The starting design was an 86-residue minibinder against the UPF0145 protein CD630_17110 from Clostridioides difficile. All structures and binding effects described here were computed with a model rather than measured.

Target sequence: MLIVTTEKVEGKKISKVLGLVRGSTIRAKHVGKDIGASFKNLVGGELTGYNEMLTEARQIAIGRMVEDAEAKGANAVIAFRLSSASVMQGAAEMLAYGTAVVLEDDNSILEK

Starting binder sequence: GDDDDDDDTIIFFGNLRDGTIYVEISRARGRMEVYFRPRGADSSRKVLDFDIDEDYDEILSFLRWLARENPKARSLLELFLRVFPR

Predicted starting complex, target first:
């Protein structure tokens, strides 16, 4: 599944717009943040495990968005965005969303 | 809008025989990162990290290989060549 932050993909035309798709995951907001600055200084600093968990949460959310897009028959997601928001005390939602489309070659004379 | 600003992140998410692959291309960082999650694994691992300028030929070799393994990745190869011409 090709995913772009733009509304257009070079060399492609949008043959069908299939609508909004999204995927989300819940992550803990308290992964070191309430005590993070002081704790970080005590343990010599980098929250490497925290960064790896955020990377994984992002990829899980994107994978769920891709499943939604595939179920609609899309071959790409355009206008992709990733956001995070509080959903309750101590938790945040990581949300991946965009517009599911079917892309076709726009340069058929030159490529096919 | 879709002005030519710095927000041109390209992602490919797809299946391989032995798991899932995630490719992220960031113009802002000048990097292409590749993550792979083996089937049944709890997490993905970064397996490749390319500098687009220094590793251009390696990136092309990888993207051609990926398009053979997953034909849907041909759209990623084609887009890369248009966005980052040699």
């Amino acid at each position: 599944m090709l995913i772009v932050t733009t509304e257009k993909v070079e060399g492609k035309k949008i043959s069908k717009v299939l609508g909004l798709v999204r995927g989300s995951t819940i992550r803990a907001k308290h992964v070191g943040k309430d005590i993070g600055a002081s704790f970080k200084n005590l343990v010599g600093g980098e929250l490497t495990g925290y960064n790896e968990m955020l990377t994984e949460a992002r990829q899980i959310a994107i994978g769920r968005m891709v499943e939604d897009a595939e179920a609609k028959g899309a071959n790409a997601v355009i206008a992709f965005r990733l956001s995070s928001a509080s959903v309750m005390q101590g938790a945040a939602e990581m949300l991946a969303y965009g517009t599911a489309v079917v892309l076709e070659d726009d340069n058929s004379i030159l490529e096919k | 809008g879709d002005d030519d600003d710095d927000d041109d992140t390209i992602i490919f998410f797809g299946n391989l025989r032995d798991g899932t692959i995630y490719v992220e291309i960031s113009r802002a960082r000048g990097r292409m990162e590749v993550y792979f999650r083996p089937r049944g694994a709890d997490s993905s691992r970064k397996v490749l990290d390319f500098d687009i300028d220094e590793d251009y030929d390696e990136i092309l070799s990888f993207l051609r290989w990926l398009a053979r393994e997953n034909p849907k990745a041909r759209s990623l190869l084609e887009l890369f060549l248009r966005v980052f011409p040699r």

The binder's first strand lay alongside the target's N-terminal strand, with backbone hydrogen bonds joining binder residues Thr9, Ile11 and Phe13 to the target's Thr5, Ile3 and Met1. Its second and third strands faced a target helix, where Glu24 and Arg37 formed salt bridges with the target's Arg58 and Glu56. Its second helix rested against the target's Leu2 and the loop from Val9 to Lys12. A script chose each swap and applied it to the parent, meaning the best design up to that point. Swapped residues always belong to the binder.

Step 1 put methionine in place of Phe12, a first-strand residue that rested on the target's Met1. Once this swap was made, the predicted interaction was severely undermined. The model could no longer place the binder with confidence, so no new contacts could be read. A flat, rigid ring may have supported the paired strands in a way that a flexible chain could not.

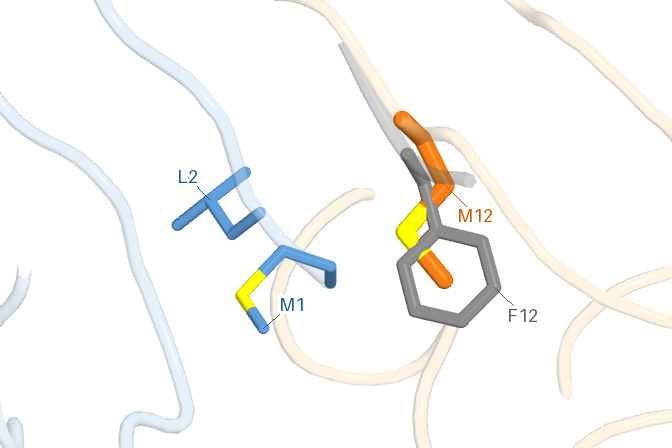
Methionine in place of Phe12 near the target's Met1 and Leu2, with the old side chain gray, the new one orange and target residues blue. Dashes in these pictures mark polar contacts in a single prediction; the text counts only contacts that most of the models share.

Step 2 combined aspartate in place of Ile11, phenylalanine in place of Tyr22 and lysine in place of Ser43. Ile11 had lain against the target's Ile3 and Phe80, second-strand Tyr22 against its Gln59 and Ile62, and the loop residue Ser43 had grazed its Glu56. With these swaps, the binder ended up binding far worse in the prediction. Again there was no reliable binding pose. Forcing a charge into the hydrophobic site of Ile11 was a plausible cause, though the swaps were not separated.

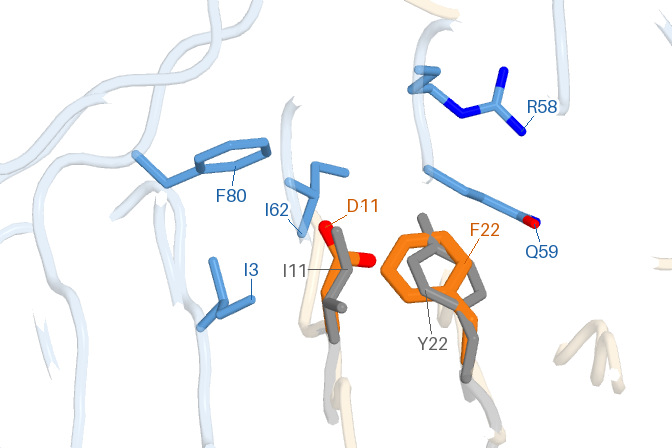
Aspartate in place of Ile11 and phenylalanine in place of Tyr22, with the target's Ile3, Arg58, Gln59, Ile62 and Phe80.

Step 3 tried methionine in place of Asp8, which sat in the loop before the first strand and only brushed the target's Thr5. Modelled engagement of the target intensified, and this variant became the parent. Met8 settled against the target's Thr6. A longer, uncharged side chain probably covered surface that the short, water-loving aspartate had left open.

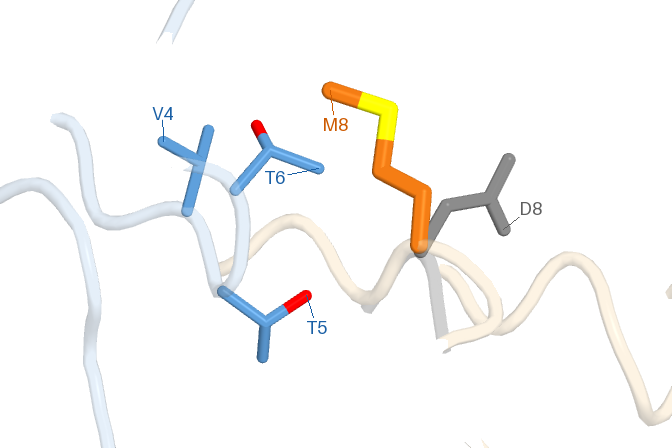
Methionine in place of Asp8, with the target's Val4, Thr5 and Thr6.

Step 4 introduced histidine in place of Ser43, the loop residue at the fringe of the target's Glu56. Predicted affinity stayed about level with the parent's, and the swap was not kept. The histidine did lean on Glu56, but contact with a charged, probably exposed side chain seemed to be worth little.

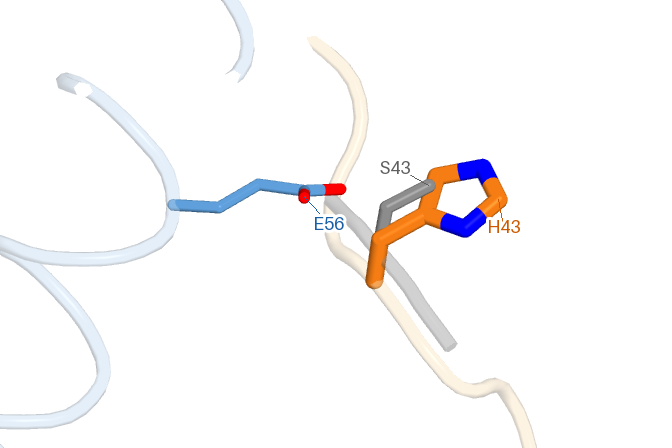
Histidine in place of Ser43, with the target's Glu56.

Step 5 put leucine in place of Phe12, whose ring lay on the target's Met1. Once leucine was there, the computed interaction was weakened, and the parent stood. Leu12 only skimmed the target's Met1 and Leu2. Since methionine had also lost ground, hydrophobicity alone was apparently insufficient, and the size and shape of the ring seemed to matter.

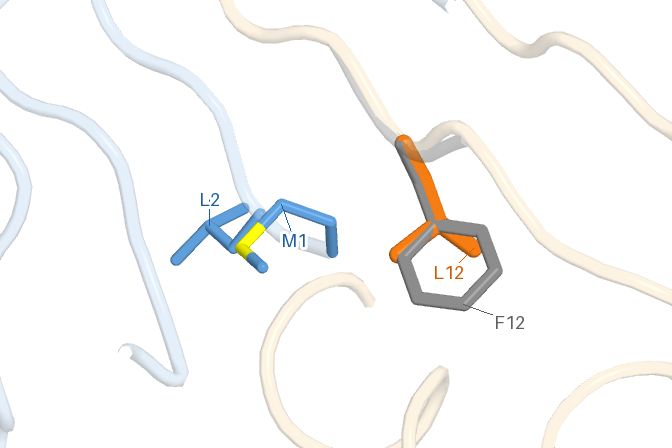
Leucine in place of Phe12, with the target's Met1 and Leu2.

Step 6 tried isoleucine in place of Thr9, a first-strand residue hydrogen-bonded through the backbone to the target's Thr5. The binder was expected to bind about as well as before, so the parent was unchanged. Ile9 preserved the bonds and added side-chain contact with Thr5. Both residues are beta-branched and suit a strand, which may explain the easy exchange.

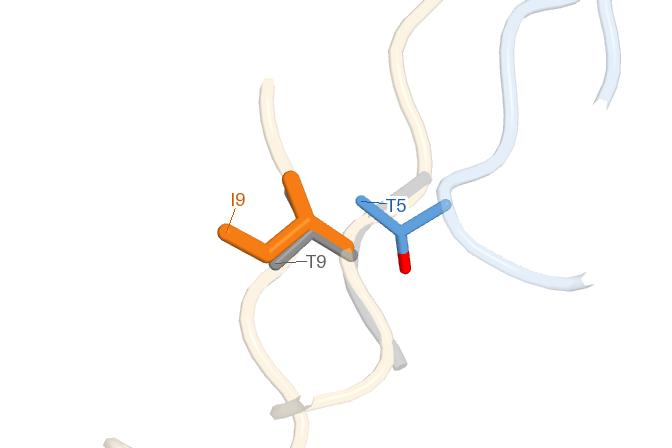
Isoleucine in place of Thr9, with the target's Thr5.

Step 7 placed leucine in place of Ser75, a second-helix residue that hardly reached the target's Leu2. Predicted engagement grew stronger, and the variant became the parent, now carrying Met8 and Leu75. The leucine nestled against the target's Leu2, Lys12 and Asn75. It likely filled a gap left by serine, meeting both another leucine and the hydrocarbon stem of the lysine.

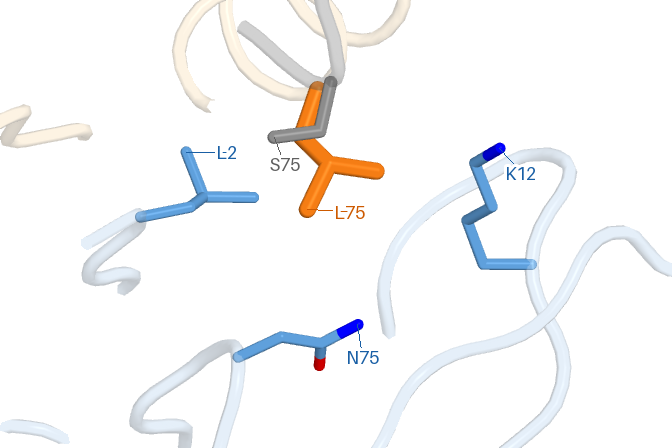
Leucine in place of Ser75, with the target's Leu2, Lys12 and Asn75.

Step 8 tried tyrosine in place of Leu75, which touched the target's Leu2, Lys12 and Asn75. Computed affinity diminished relative to the parent, and leucine stayed. Tyr75 still met the target's Lys12 and reached its Leu103, hydrogen-bonding to that residue's backbone, but gave up Leu2 and Asn75. The ring was probably too long for the site, and the new bond did not appear to repay the lost fit.

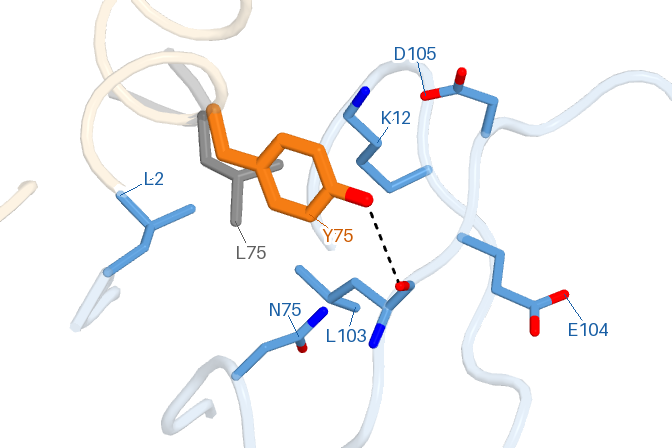
Tyrosine in place of Leu75, with the target's Leu2, Lys12, Asn75 and Leu103 to Asp105.

Step 9 brought together tyrosine in place of Met8, isoleucine in place of Thr9 and alanine in place of Lys72. Met8 had rested on the target's Thr6, Thr9 had paired with its Thr5, and second-helix Lys72 had grazed its Glu70. Once these swaps were made, the predicted interaction was strengthened, and all three passed into the new parent. Tyr8 spanned the target's Val4 and Thr6, Ile9 added contact with its Thr5, and Ala72 lay just within reach of its Met1. The bridge from Arg37 to the target's Glu56, which had lapsed since the start, reappeared. Broader coverage by tyrosine was a reasonable explanation, given that Ile9 alone had changed little, but no single swap could be credited.

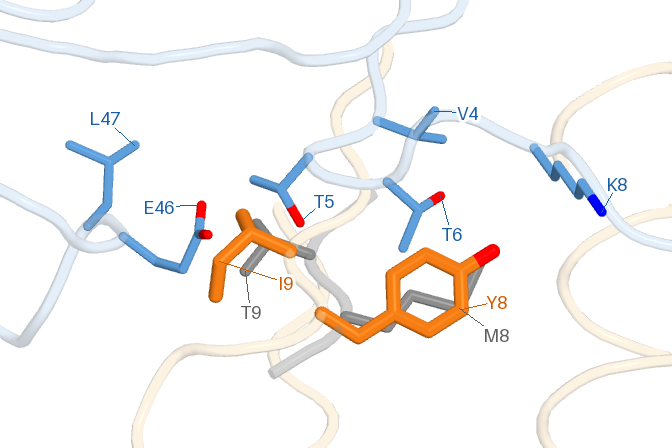
Tyrosine in place of Met8 and isoleucine in place of Thr9, with target residues including Val4, Thr5, Thr6 and Lys8.

Step 10 combined valine in place of Ile9, alanine in place of Glu24 and leucine in place of Ser44. Ile9 had lain on the target's Thr5, Glu24 had bridged to its Arg58, and Ser44, in a loop, had hydrogen-bonded to its Glu56 and Gln59. The binder ended up with far worse predicted binding, and the swaps were dropped. Val9 kept only the backbone pairing, Ala24 had no lasting contact, and Leu44 leaned on Gln59 without the hydrogen bonds. The Arg37 bridge also vanished. Stripping polar partners from the target's helix probably hurt, though each swap's share was unknown.

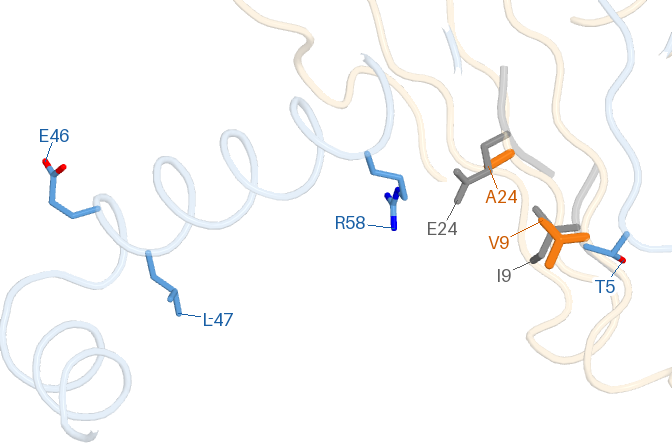
Valine in place of Ile9 and alanine in place of Glu24, with the target's Thr5, Glu46, Leu47 and Arg58.

Step 11 put asparagine in place of Asp7, a loop residue with a backbone hydrogen bond to the target's Thr5. Modelled engagement persisted essentially unchanged, and the parent was retained. Asn7 made the same bond, suggesting that the negative charge here mattered little.

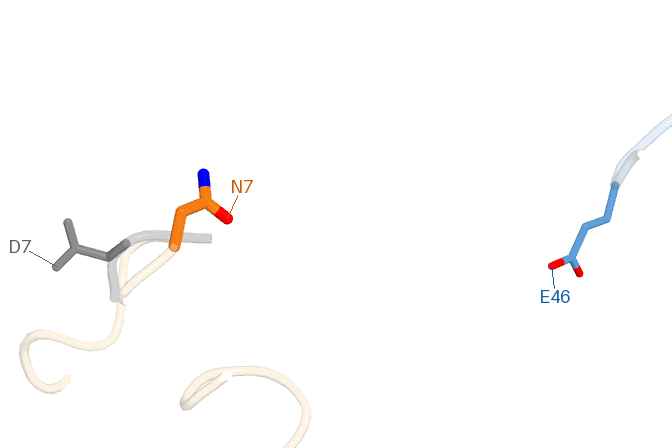
Asparagine in place of Asp7, with the target's Glu46.

Step 12 tried arginine in place of Glu24, the second-strand partner of the target's Arg58. Predicted affinity fell far below the parent's, and glutamate stayed. Arg24 found no stable contact with the target. The swap removed a salt bridge and brought like charges together, and the result suggested that losing this bridge had also contributed in step 10.

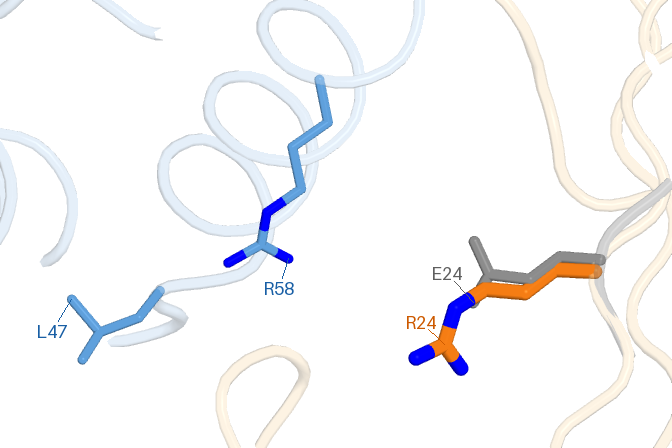
Arginine in place of Glu24, with the target's Leu47 and Arg58.

Step 13 introduced histidine in place of Val83, a second-helix residue in slight contact with the target's Glu10. Once it was made, the computed interaction was badly undermined, and the swap was discarded. His83 touched Glu10 just as lightly, so the contacts did not explain the loss. Valine may have been supporting the binder's own fold.

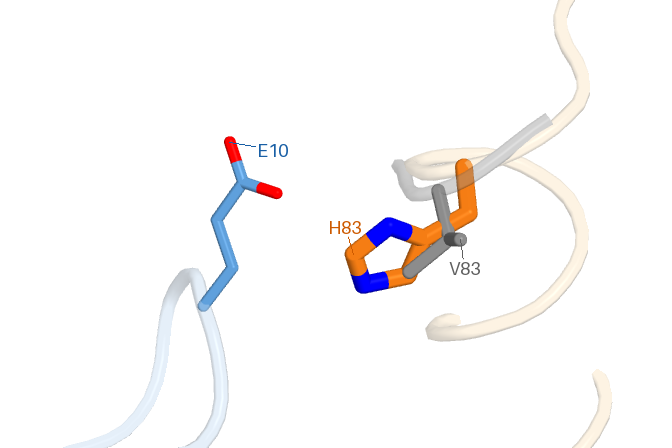
Histidine in place of Val83, with the target's Glu10.

Step 14 combined serine in place of Asp7, serine in place of Tyr8 and threonine in place of Leu75. Asp7 had bonded to the target's Thr5, Tyr8 had covered its Val4 and Thr6, and Leu75 had met its Leu2, Lys12 and Asn75. The binder was predicted to bind far worse, leaving the parent in place. Ser7 had no persistent contact, Ser8 merely brushed Thr5 and Thr6, and Thr75 held only Lys12. Ile9 also lost its side-chain contact with Thr5, and the Arg37 bridge opened. Small polar residues likely left two patches uncovered at once, although their effects could not be told apart.

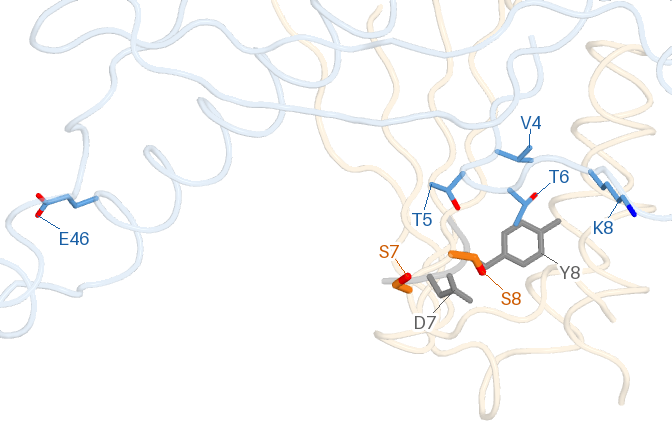
Serines in place of Asp7 and Tyr8, with target residues including Val4, Thr5, Thr6 and Lys8.

Step 15 put histidine in place of Ser43, beside the target's Glu56, this time in the parent from step 9. Predicted engagement remained much the same, and serine was kept. His43 only grazed Glu56, while elsewhere Tyr8 picked up contact with the target's Glu10. As in step 4, position 43 seemed peripheral.

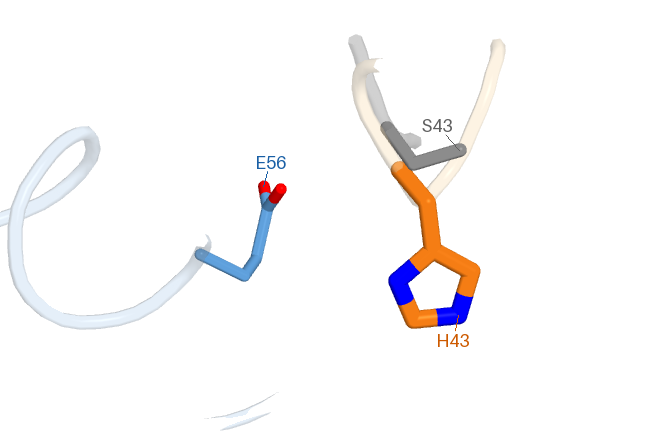
Histidine in place of Ser43, with the target's Glu56.

Step 16 combined glutamate in place of Asp6, valine in place of Leu75 and tyrosine in place of Arg82. The loop residue Asp6 had made no regular contact, Leu75 had touched the target's Leu2, Lys12 and Asn75, and second-helix Arg82 had lain along its Glu10 and Gly11. Computed affinity dropped sharply from the parent's, and none of the swaps was kept. Glu6 remained unengaged, Val75 lost Asn75, and Tyr82 lost Gly11. Leu76 let go of the target's Leu2, and Arg37 and Ser44 each lost a polar link to its Glu56. A shorter side chain at 75 and the loss of positive charge near Glu10 may both have unsettled the binder.

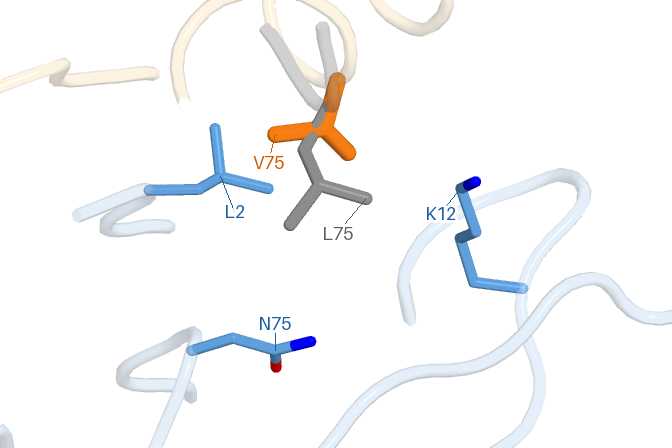
Valine in place of Leu75, with the target's Leu2, Lys12 and Asn75.

The best design overall came from step 9 and differed from the start by Tyr8, Ile9, Ala72 and Leu75. Its interface was modelled with confidence, and it was predicted to bind far better than the starting design.

Final binder sequence: GDDDDDDYIIIFFGNLRDGTIYVEISRARGRMEVYFRPRGADSSRKVLDFDIDEDYDEILSFLRWLARENPAARLLLELFLRVFPR

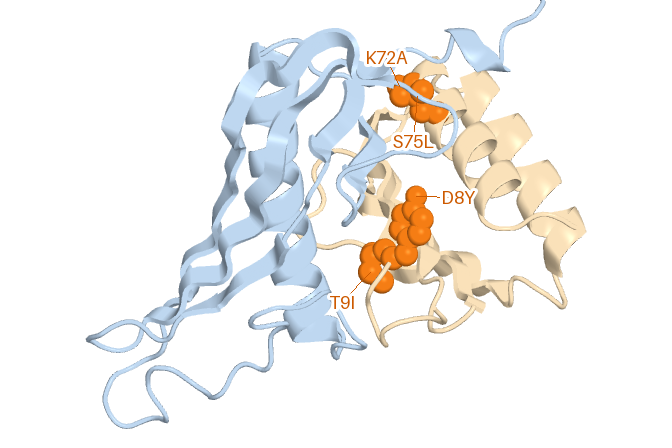
The whole final complex, with the target pale blue, the binder pale orange and side chains that differ from the start as orange spheres.

The predictions favored a binder that paired a strand with the target's Met1 to Thr5 and covered that stretch with nonpolar side chains. That meant phenylalanine at 12 against the target's Met1, a large uncharged residue such as tyrosine or methionine at 8 near its Thr6, and probably a hydrophobic residue at 11 for its Ile3 and Phe80. Position 75 did best with leucine, which reached the target's Leu2, Lys12 and Asn75 together. Along the target's helix they favored polar partners, most clearly Glu24 for its Arg58, with Arg37 and Ser44 for its Glu56 less directly supported.

Isoleucine or threonine at 9, asparagine at 7 and histidine at 43 made little predicted difference. The changes to avoid were methionine or leucine at 12, tyrosine or serine at 75, a positive charge at 24 and histidine at 83. Aspartate at 11, serine at 8, and valine or threonine at 75 were also suspect, though they appeared only alongside other swaps.